The target is a DUF3253 domain-containing protein from a Planctomycetaceae bacterium.

Target sequence: MQASDTLTPQLRDHCTQVLEAYLIRDAASRSASPDYSGWLDRITRMDGLTARDLTSAHGFLIAEGLLRFEITGRSVGLQYQVSTLGRDMLRKANATSEEDEPDARTDVEEPDTRSAA

Starting nanobody, numbered sequentially: QVQLVESGGGLVQPRGSLRLSCAASGFTISIYLMSWYRQAPGKEREMVSTINFGGNPLNYSDSVKGRFTISRDNAKNTVYLHMNSLKPEDTAVYYCNAIGDADFPWGQGTQVTVSS

Co-folded model of the target and the binder:
Amino acid sequence: MQASDTLTPQLRDHCTQVLEAYLIRDAASRSASPDYSGWLDRITRMDGLTARDLTSAHGFLIAEGLLRFEITGRSVGLQYQVSTLGRDMLRKANATSEEDEPDARTDVEEPDTRSAA
Amino acid sequence: QVQLVESGGGLVQPRGSLRLSCAASGFTISIYLMSWYRQAPGKEREMVSTINFGGNPLNYSDSVKGRFTISRDNAKNTVYLHMNSLKPEDTAVYYCNAIGDADFPWGQGTQVTVSS
Repeated sequence: MQASDTLTPQLRDHCTQVLEAYLIRDAASRSASPDYSGWLDRITRMDGLTARDLTSAHGFLIAEGLLRFEITGRSVGLQYQVSTLGRDMLRKANATSEEDEPDARTDVEEPDTRSAA
Repeated sequence: QVQLVESGGGLVQPRGSLRLSCAASGFTISIYLMSWYRQAPGKEREMVSTINFGGNPLNYSDSVKGRFTISRDNAKNTVYLHMNSLKPEDTAVYYCNAIGDADFPWGQGTQVTVSS
């Protein structure tokens, strides 16, 4: 389950980008059609990633349960869907990025925030 | 109550510019990918652009690349779409929404009409 523990920083970044790309395509497809199945064709091209990078990211994401795949449709092609765990991982990564400069003014730098209740 | 309120639309001439705003309440946009969509009469709603948590645009549809810019201001809980070089085919109702694990209700949208 330790998805990020065995990865290079580069592969981790690529996995984040691939998950984001699937989420974007899911939202776009869902907004365009009520008949959308929830399953997406494989992403085969992304700016800044080679085909090998995409293969490695897909392999890791599937192995860790962050991206699901299934044989769907009549063409017997693999289709993909971001899992709940994959969505949670992205949300946590975003929360870490925001904590450096939080947009809310609920925290102060004074020591009293450390034991406030 | 989750609410998204789009504004800034209007009637403009071709090659004109508009800045759309999307004010969110009931949730904090800072932890969501945020997208703009548009729906022209008789057409399906289409995604126009998406921006990630850190303010980097992730995509633009081919029809708007180079003309539209998405941005966000997490402190104001607001997403923007700056539209330049507008064309009649940009005429549509524009909506924003978050990409997340729950369907957020759509706002009423803001009408953009580019006259010819």

All structures and effects on binding described here are computed predictions, not measurements.

## Positions 30 and 99

Problem: What follows from changing the binder's serine 30 to arginine and isoleucine 99 to aspartate? Ser30 makes a backbone hydrogen bond with target Asn94, and Ile99 packs against target Leu23, Ile24 and Ala27.

Solution: Predicted affinity is far lower, and no reliable pose emerges. Burying a charge against those hydrophobic residues is a plausible cause, though Arg30 may contribute.

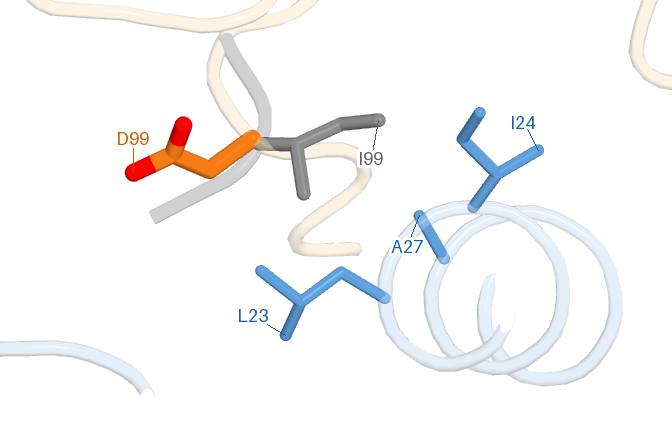
Isoleucine 99 to aspartate, overlaid on the earlier pose near Leu23, Ile24 and Ala27, with the old side chain gray, the new orange and target residues blue. Throughout, dashed lines are the polar contacts of just the one model drawn; some don't hold up in repeat predictions, and the text doesn't count them.

## Positions 30 and 52

Problem: How do serine 30 to glycine and asparagine 52 to threonine fare? Ser30 bonds to target Asn94, while Asn52 grazes target Glu20.

Solution: The pair is predicted to be very harmful, leaving the pose uncertain. Glycine may loosen CDR1, but these sparse contacts explain little.

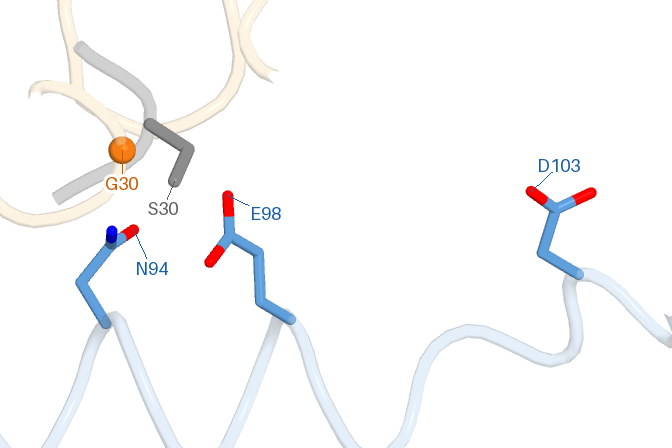
Serine 30 to glycine, with target Asn94 and Glu98.

## Positions 50 and 53

Problem: In CDR2, Thr50 rests on target Ile24 and Phe53 on target Asn94. What about threonine 50 to phenylalanine and phenylalanine 53 to leucine?

Solution: This variant is expected to be a much weaker binder and has no dependable pose. A ring may crowd Ile24, although either replacement could be responsible.

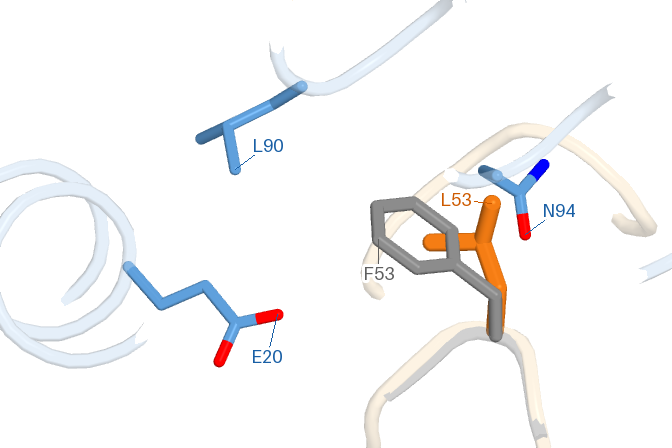
Phenylalanine 53 to leucine, overlaid on the earlier pose near target Glu20, Leu90 and Asn94.

## Positions 56 and 99

Problem: What comes of asparagine 56 to glycine and isoleucine 99 to leucine? Asn56 has no lasting target contact, while Ile99 covers target Leu23, Ile24 and Ala27.

Solution: They are predicted to diminish binding sharply, with no clear pose. Leucine remains hydrophobic, so added flexibility from Gly56 is one possible cause.

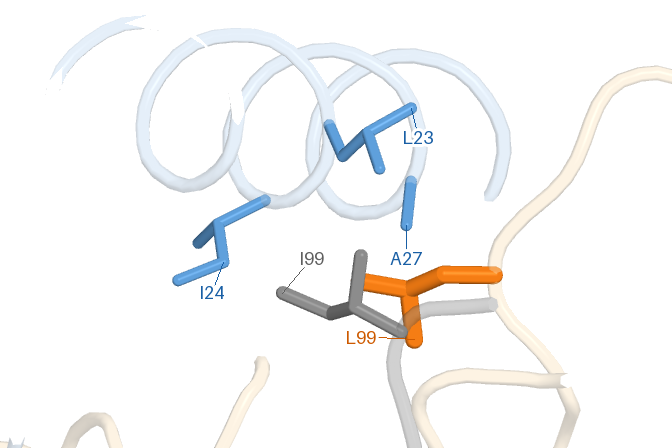
Isoleucine 99 to leucine, with target Leu23, Ile24 and Ala27.

## Positions 28 and 53

Problem: Thr28 brushes target Asp103, and Phe53 lies against target Asn94. What do threonine 28 to serine and phenylalanine 53 to methionine do?

Solution: Predicted affinity is higher, and this becomes the working design. Ser28 makes no stable contact, but Met53 reaches target Leu90, Arg91 and Asn94. The pose shifts, parting binder Glu44 from target Ala32. Flexible methionine may fit this helix better than a rigid ring, though its effect is not isolated.

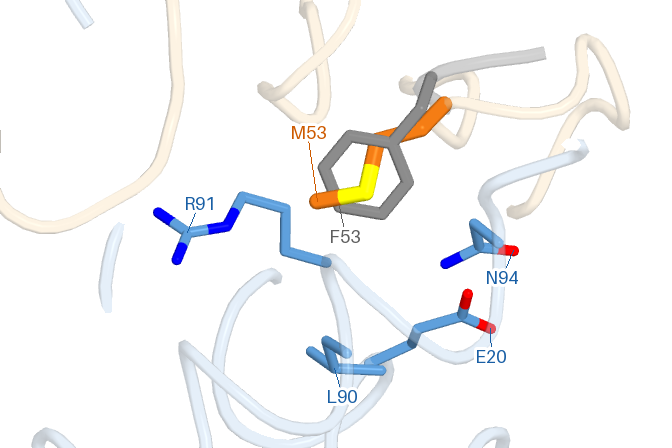
Phenylalanine 53 to methionine, with target Leu90, Arg91 and Asn94.

## Positions 50 and 52

Problem: What is the effect of threonine 50 to glutamate and asparagine 52 to glutamine? The old residues sit on target Ile24 and just touch target Glu20, respectively.

Solution: The variant is far inferior by the score, and its placement is unreliable. Glutamate probably suits neither hydrophobic Ile24 nor the nearby negative Glu20.

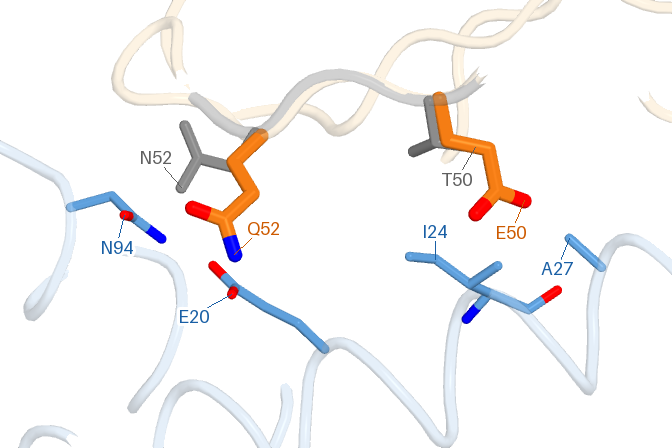
Threonine 50 to glutamate and asparagine 52 to glutamine, overlaid on the earlier pose near target Glu20 and Ile24.

## Positions 31 and 99

Problem: Ile31 packs against target Arg91, and Ile99 against target Leu23 and Ala27. What happens with isoleucine 31 to asparagine and isoleucine 99 to asparagine?

Solution: A much weaker binder is expected, with no trustworthy pose. Polar amides likely substitute poorly for hydrocarbon packing at one or both sites.

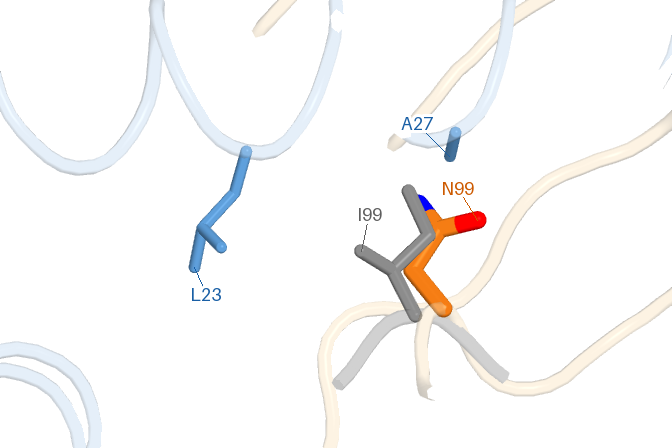
Isoleucine 99 to asparagine, overlaid on the earlier pose near target Leu23 and Ala27.

## Positions 53 and 102

Problem: How does the design respond to methionine 53 to alanine and alanine 102 to aspartate? Met53 touches target Leu90, Arg91 and Asn94, while Ala102 has no regular target contact.

Solution: The pair is predicted to boost binding and enters the working design. Ala53 keeps only Asn94, and Asp102 gains no steady partner. In a shifted pose, binder Leu33 leaves target Leu23, while binder Ile31 gains packing on target Asn94 and Ala95 and a backbone hydrogen bond to Asn94. A small residue 53 may let CDR1 settle closer, though Asp102 could also matter.

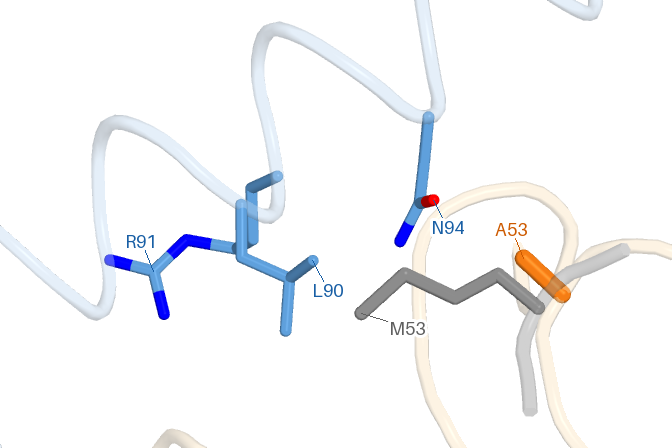
Methionine 53 to alanine, with target Leu90, Arg91 and Asn94.

## Positions 32 and 100

Problem: Tyr32 leans on target Arg91, and the Gly100 backbone hydrogen-bonds to target Arg87. What about tyrosine 32 to phenylalanine and glycine 100 to valine?

Solution: Predicted affinity is lower. Both interactions survive, so the contacts do not explain the drop. Valine may strain a loop shape that glycine adopts easily.

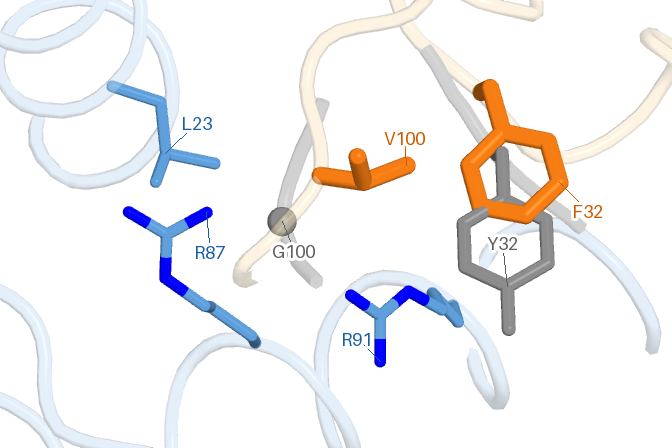
Glycine 100 to valine and tyrosine 32 to phenylalanine, with target Arg87 and Arg91.

## Positions 28 and 33

Problem: What results from serine 28 to proline and leucine 33 to alanine? Ser28 has no persistent target contact, while Leu33 packs against target Glu20 and Ile24.

Solution: The replacements are predicted to be harmful. Pro28 finds no partner, and Ala33 only skims Glu20. The pose moves, costing the packing of binder Ile31 on target Asn94 and binder Ile99 on target Ala27. Alanine is probably too short to cover Ile24.

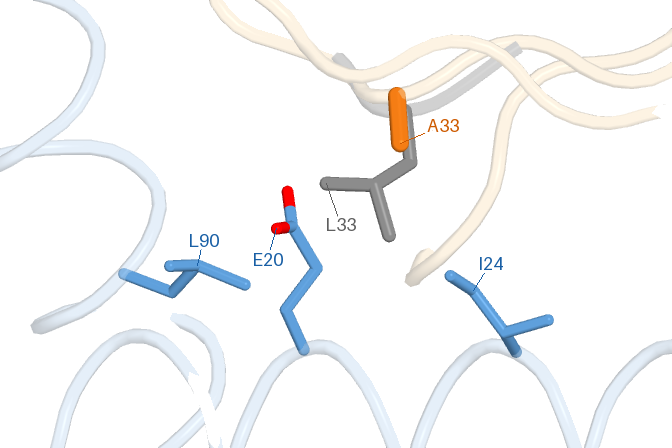
Leucine 33 to alanine, with target Glu20 and Ile24.

## Positions 32 and 52

Problem: With Tyr32 against target Arg91 and Asn52 at the edge of target Glu20, what do tyrosine 32 to leucine and asparagine 52 to tyrosine bring?

Solution: Predicted affinity is much lower, and the pose is unresolved. Arg91 may favor a flat aromatic partner, or position 52 may lack room for one.

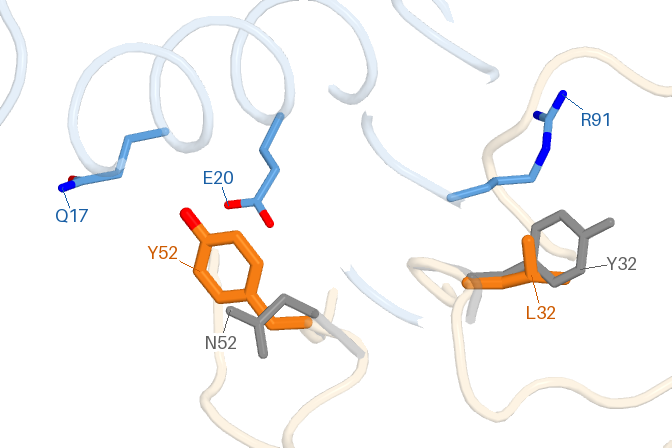
Asparagine 52 to tyrosine and tyrosine 32 to leucine, overlaid on the earlier pose near target Glu20 and Arg91.

## Positions 52 and 58

Problem: Asn52 grazes target Glu20, and Leu58 covers both it and target Ile24. How do asparagine 52 to lysine and leucine 58 to arginine fare?

Solution: The variant is expected to be a weaker binder. Lys52 forms a salt bridge with Glu20, but Arg58 holds no steady contact. As the pose shifts, binder Tyr37 gains target Ile24 and Ala28, while binder Ile31 loses packing on target Asn94 and Ala95, and binder Tyr32 leaves target Arg91. The salt bridge apparently cannot repay the lost packing.

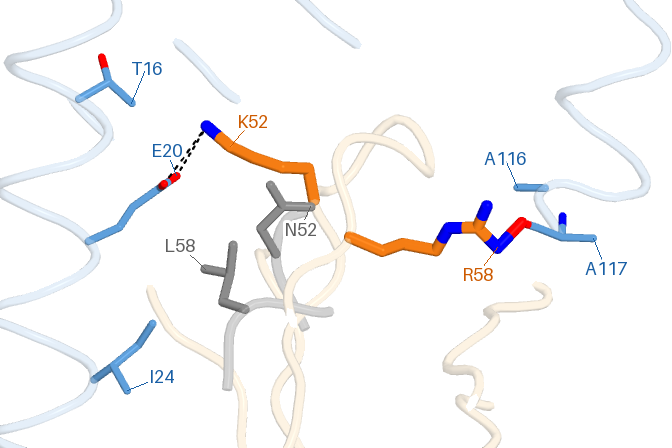
Asparagine 52 to lysine and leucine 58 to arginine, with target Glu20 and Ile24.

## Positions 30 and 53

Problem: Ser30 now hydrogen-bonds to target Glu98, and Ala53 touches target Asn94. What follows from serine 30 to lysine and alanine 53 to leucine?

Solution: They are predicted to diminish binding. Lys30 makes a backbone bond with Asn94 and touches target Glu101, while Leu53 stays on Asn94. The shifted pose gives binder Leu33 and Asn52 firmer target contacts, but binder Ile31 loses target Asn94 and Ala95. Extra bulk may displace CDR1.

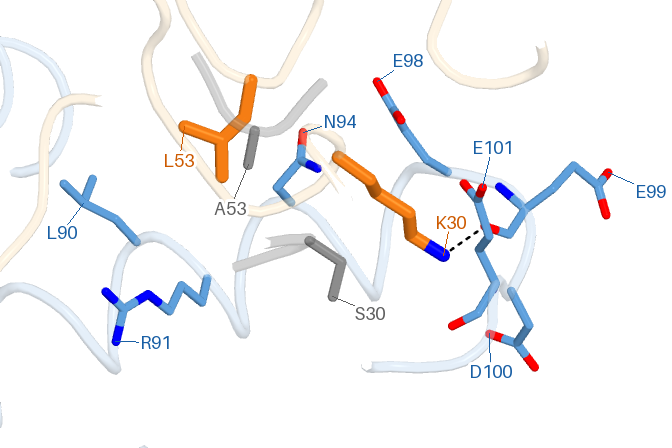
Serine 30 to lysine and alanine 53 to leucine, with target Asn94, Glu98 and Glu101.

## Positions 31 and 52

Problem: What happens with isoleucine 31 to leucine and asparagine 52 to leucine? Ile31 engages target Arg91, Asn94 and Ala95, while Asn52 lightly touches target Glu20.

Solution: The pair is predicted to be very harmful, and no convincing pose remains. Isoleucine's shape may matter, but every variant replacing Asn52 has fared worse, so the cause is ambiguous.

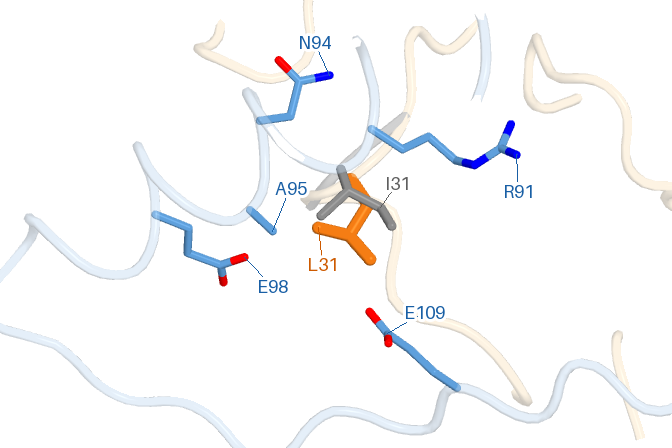
Isoleucine 31 to leucine, overlaid on the earlier pose near target Arg91, Asn94 and Ala95.

## Positions 27 and 100

Problem: Phe27 makes no consistent target contact, and Gly100 bonds to target Arg87. What do phenylalanine 27 to lysine and glycine 100 to tryptophan do?

Solution: The variant is inferior by the score. Trp100 packs against target Leu23, Leu90 and Arg91 but loses the Arg87 bond, and Lys27 gains nothing. Glycine's backbone freedom may outweigh added packing, or losing Phe27 may unsettle CDR1.

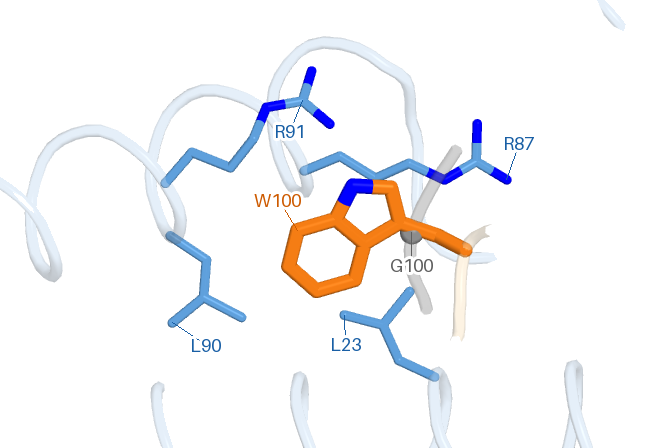
Glycine 100 to tryptophan, with target Leu23, Arg87, Leu90 and Arg91.

## Positions 56 and 99

Problem: What comes of asparagine 56 to threonine and isoleucine 99 to leucine? Asn56 lacks a steady partner, while Ile99 meets target Leu23, Ile24 and Ala27.

Solution: A stronger binder is expected, and it becomes the working design. Leu99 keeps Ile24 and Ala27, and Thr56 has no lasting contact, so contacts do not explain the gain. Leu99 fared badly alongside Gly56, suggesting that the glycine or the earlier background was responsible.

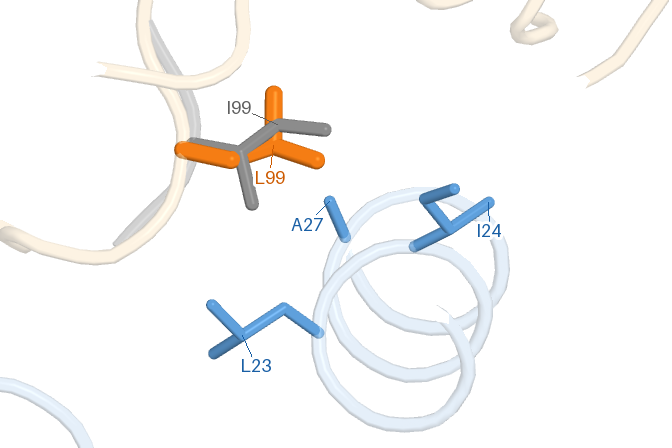
Isoleucine 99 to leucine, with target Leu23, Ile24 and Ala27.

## Positions 30 and 53

Problem: Ser30 brushes target Glu98, and Ala53 rests on target Asn94. How do serine 30 to threonine and alanine 53 to leucine fare?

Solution: Predicted affinity is far lower. Thr30 makes no stable contact, and Leu53 touches target Arg91 and Asn94. The pose shifts, and binder Ile31 again loses target Asn94 and Ala95. This repetition points to crowding by Leu53, though position 30 changes both times.

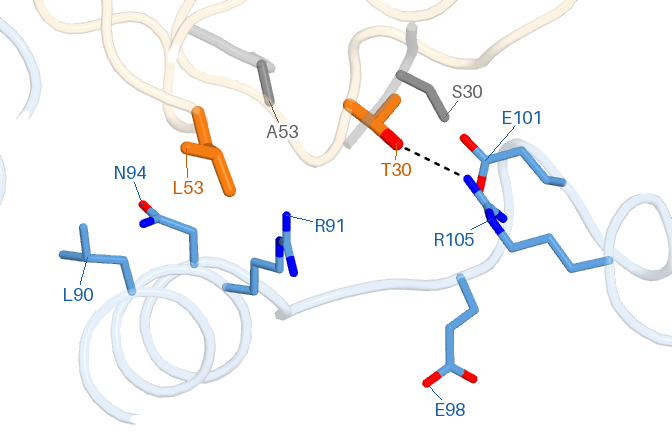
Alanine 53 to leucine and serine 30 to threonine, with target Arg91, Asn94 and Glu98.

## What the predictions favor

The best design carries threonine 28 to serine, phenylalanine 53 to alanine, asparagine 56 to threonine, isoleucine 99 to leucine and alanine 102 to aspartate. It is expected to be a much stronger binder than the start, with a confidently modelled interface.

Final sequence: QVQLVESGGGLVQPRGSLRLSCAASGFSISIYLMSWYRQAPGKEREMVSTINAGGTPLNYSDSVKGRFTISRDNAKNTVYLHMNSLKPEDTAVYYCNALGDDDFPWGQGTQVTVSS

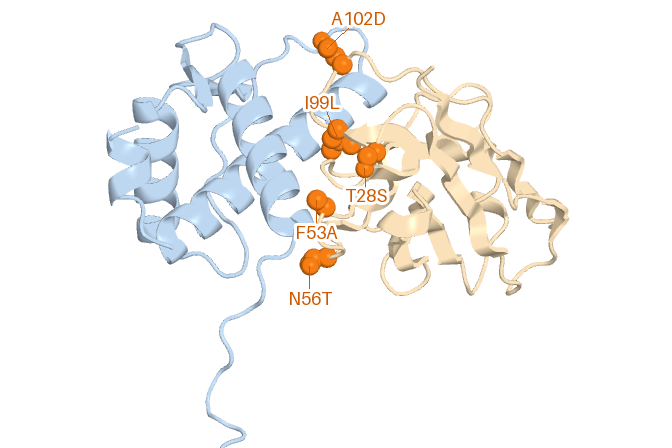
The final complex, with the target pale blue, the binder pale orange and side chains that differ from the start as orange spheres.

The predictions favor mostly hydrophobic packing on two helical stretches of the target. Around target Ile24 and Ala27, they favor aliphatic binder residues at 33, 58 and 99 and a compact Thr50, supported by framework Met47. Binder Tyr37, Glu44 and Arg45 extend the interface to target Ser31 and Ala32. Along target Arg91, Asn94 and Ala95, they favor binder Ile31, aromatic Tyr32 and a small residue at 53.

Because replacements come in pairs, individual effects remain inferences. The predictions favor keeping binder Ser30, Asn52 and Gly100, and avoiding charged or amide side chains at 99, glutamate or a ring at 50, leucine at 53, and new contacts that pull Ile31 off its helix.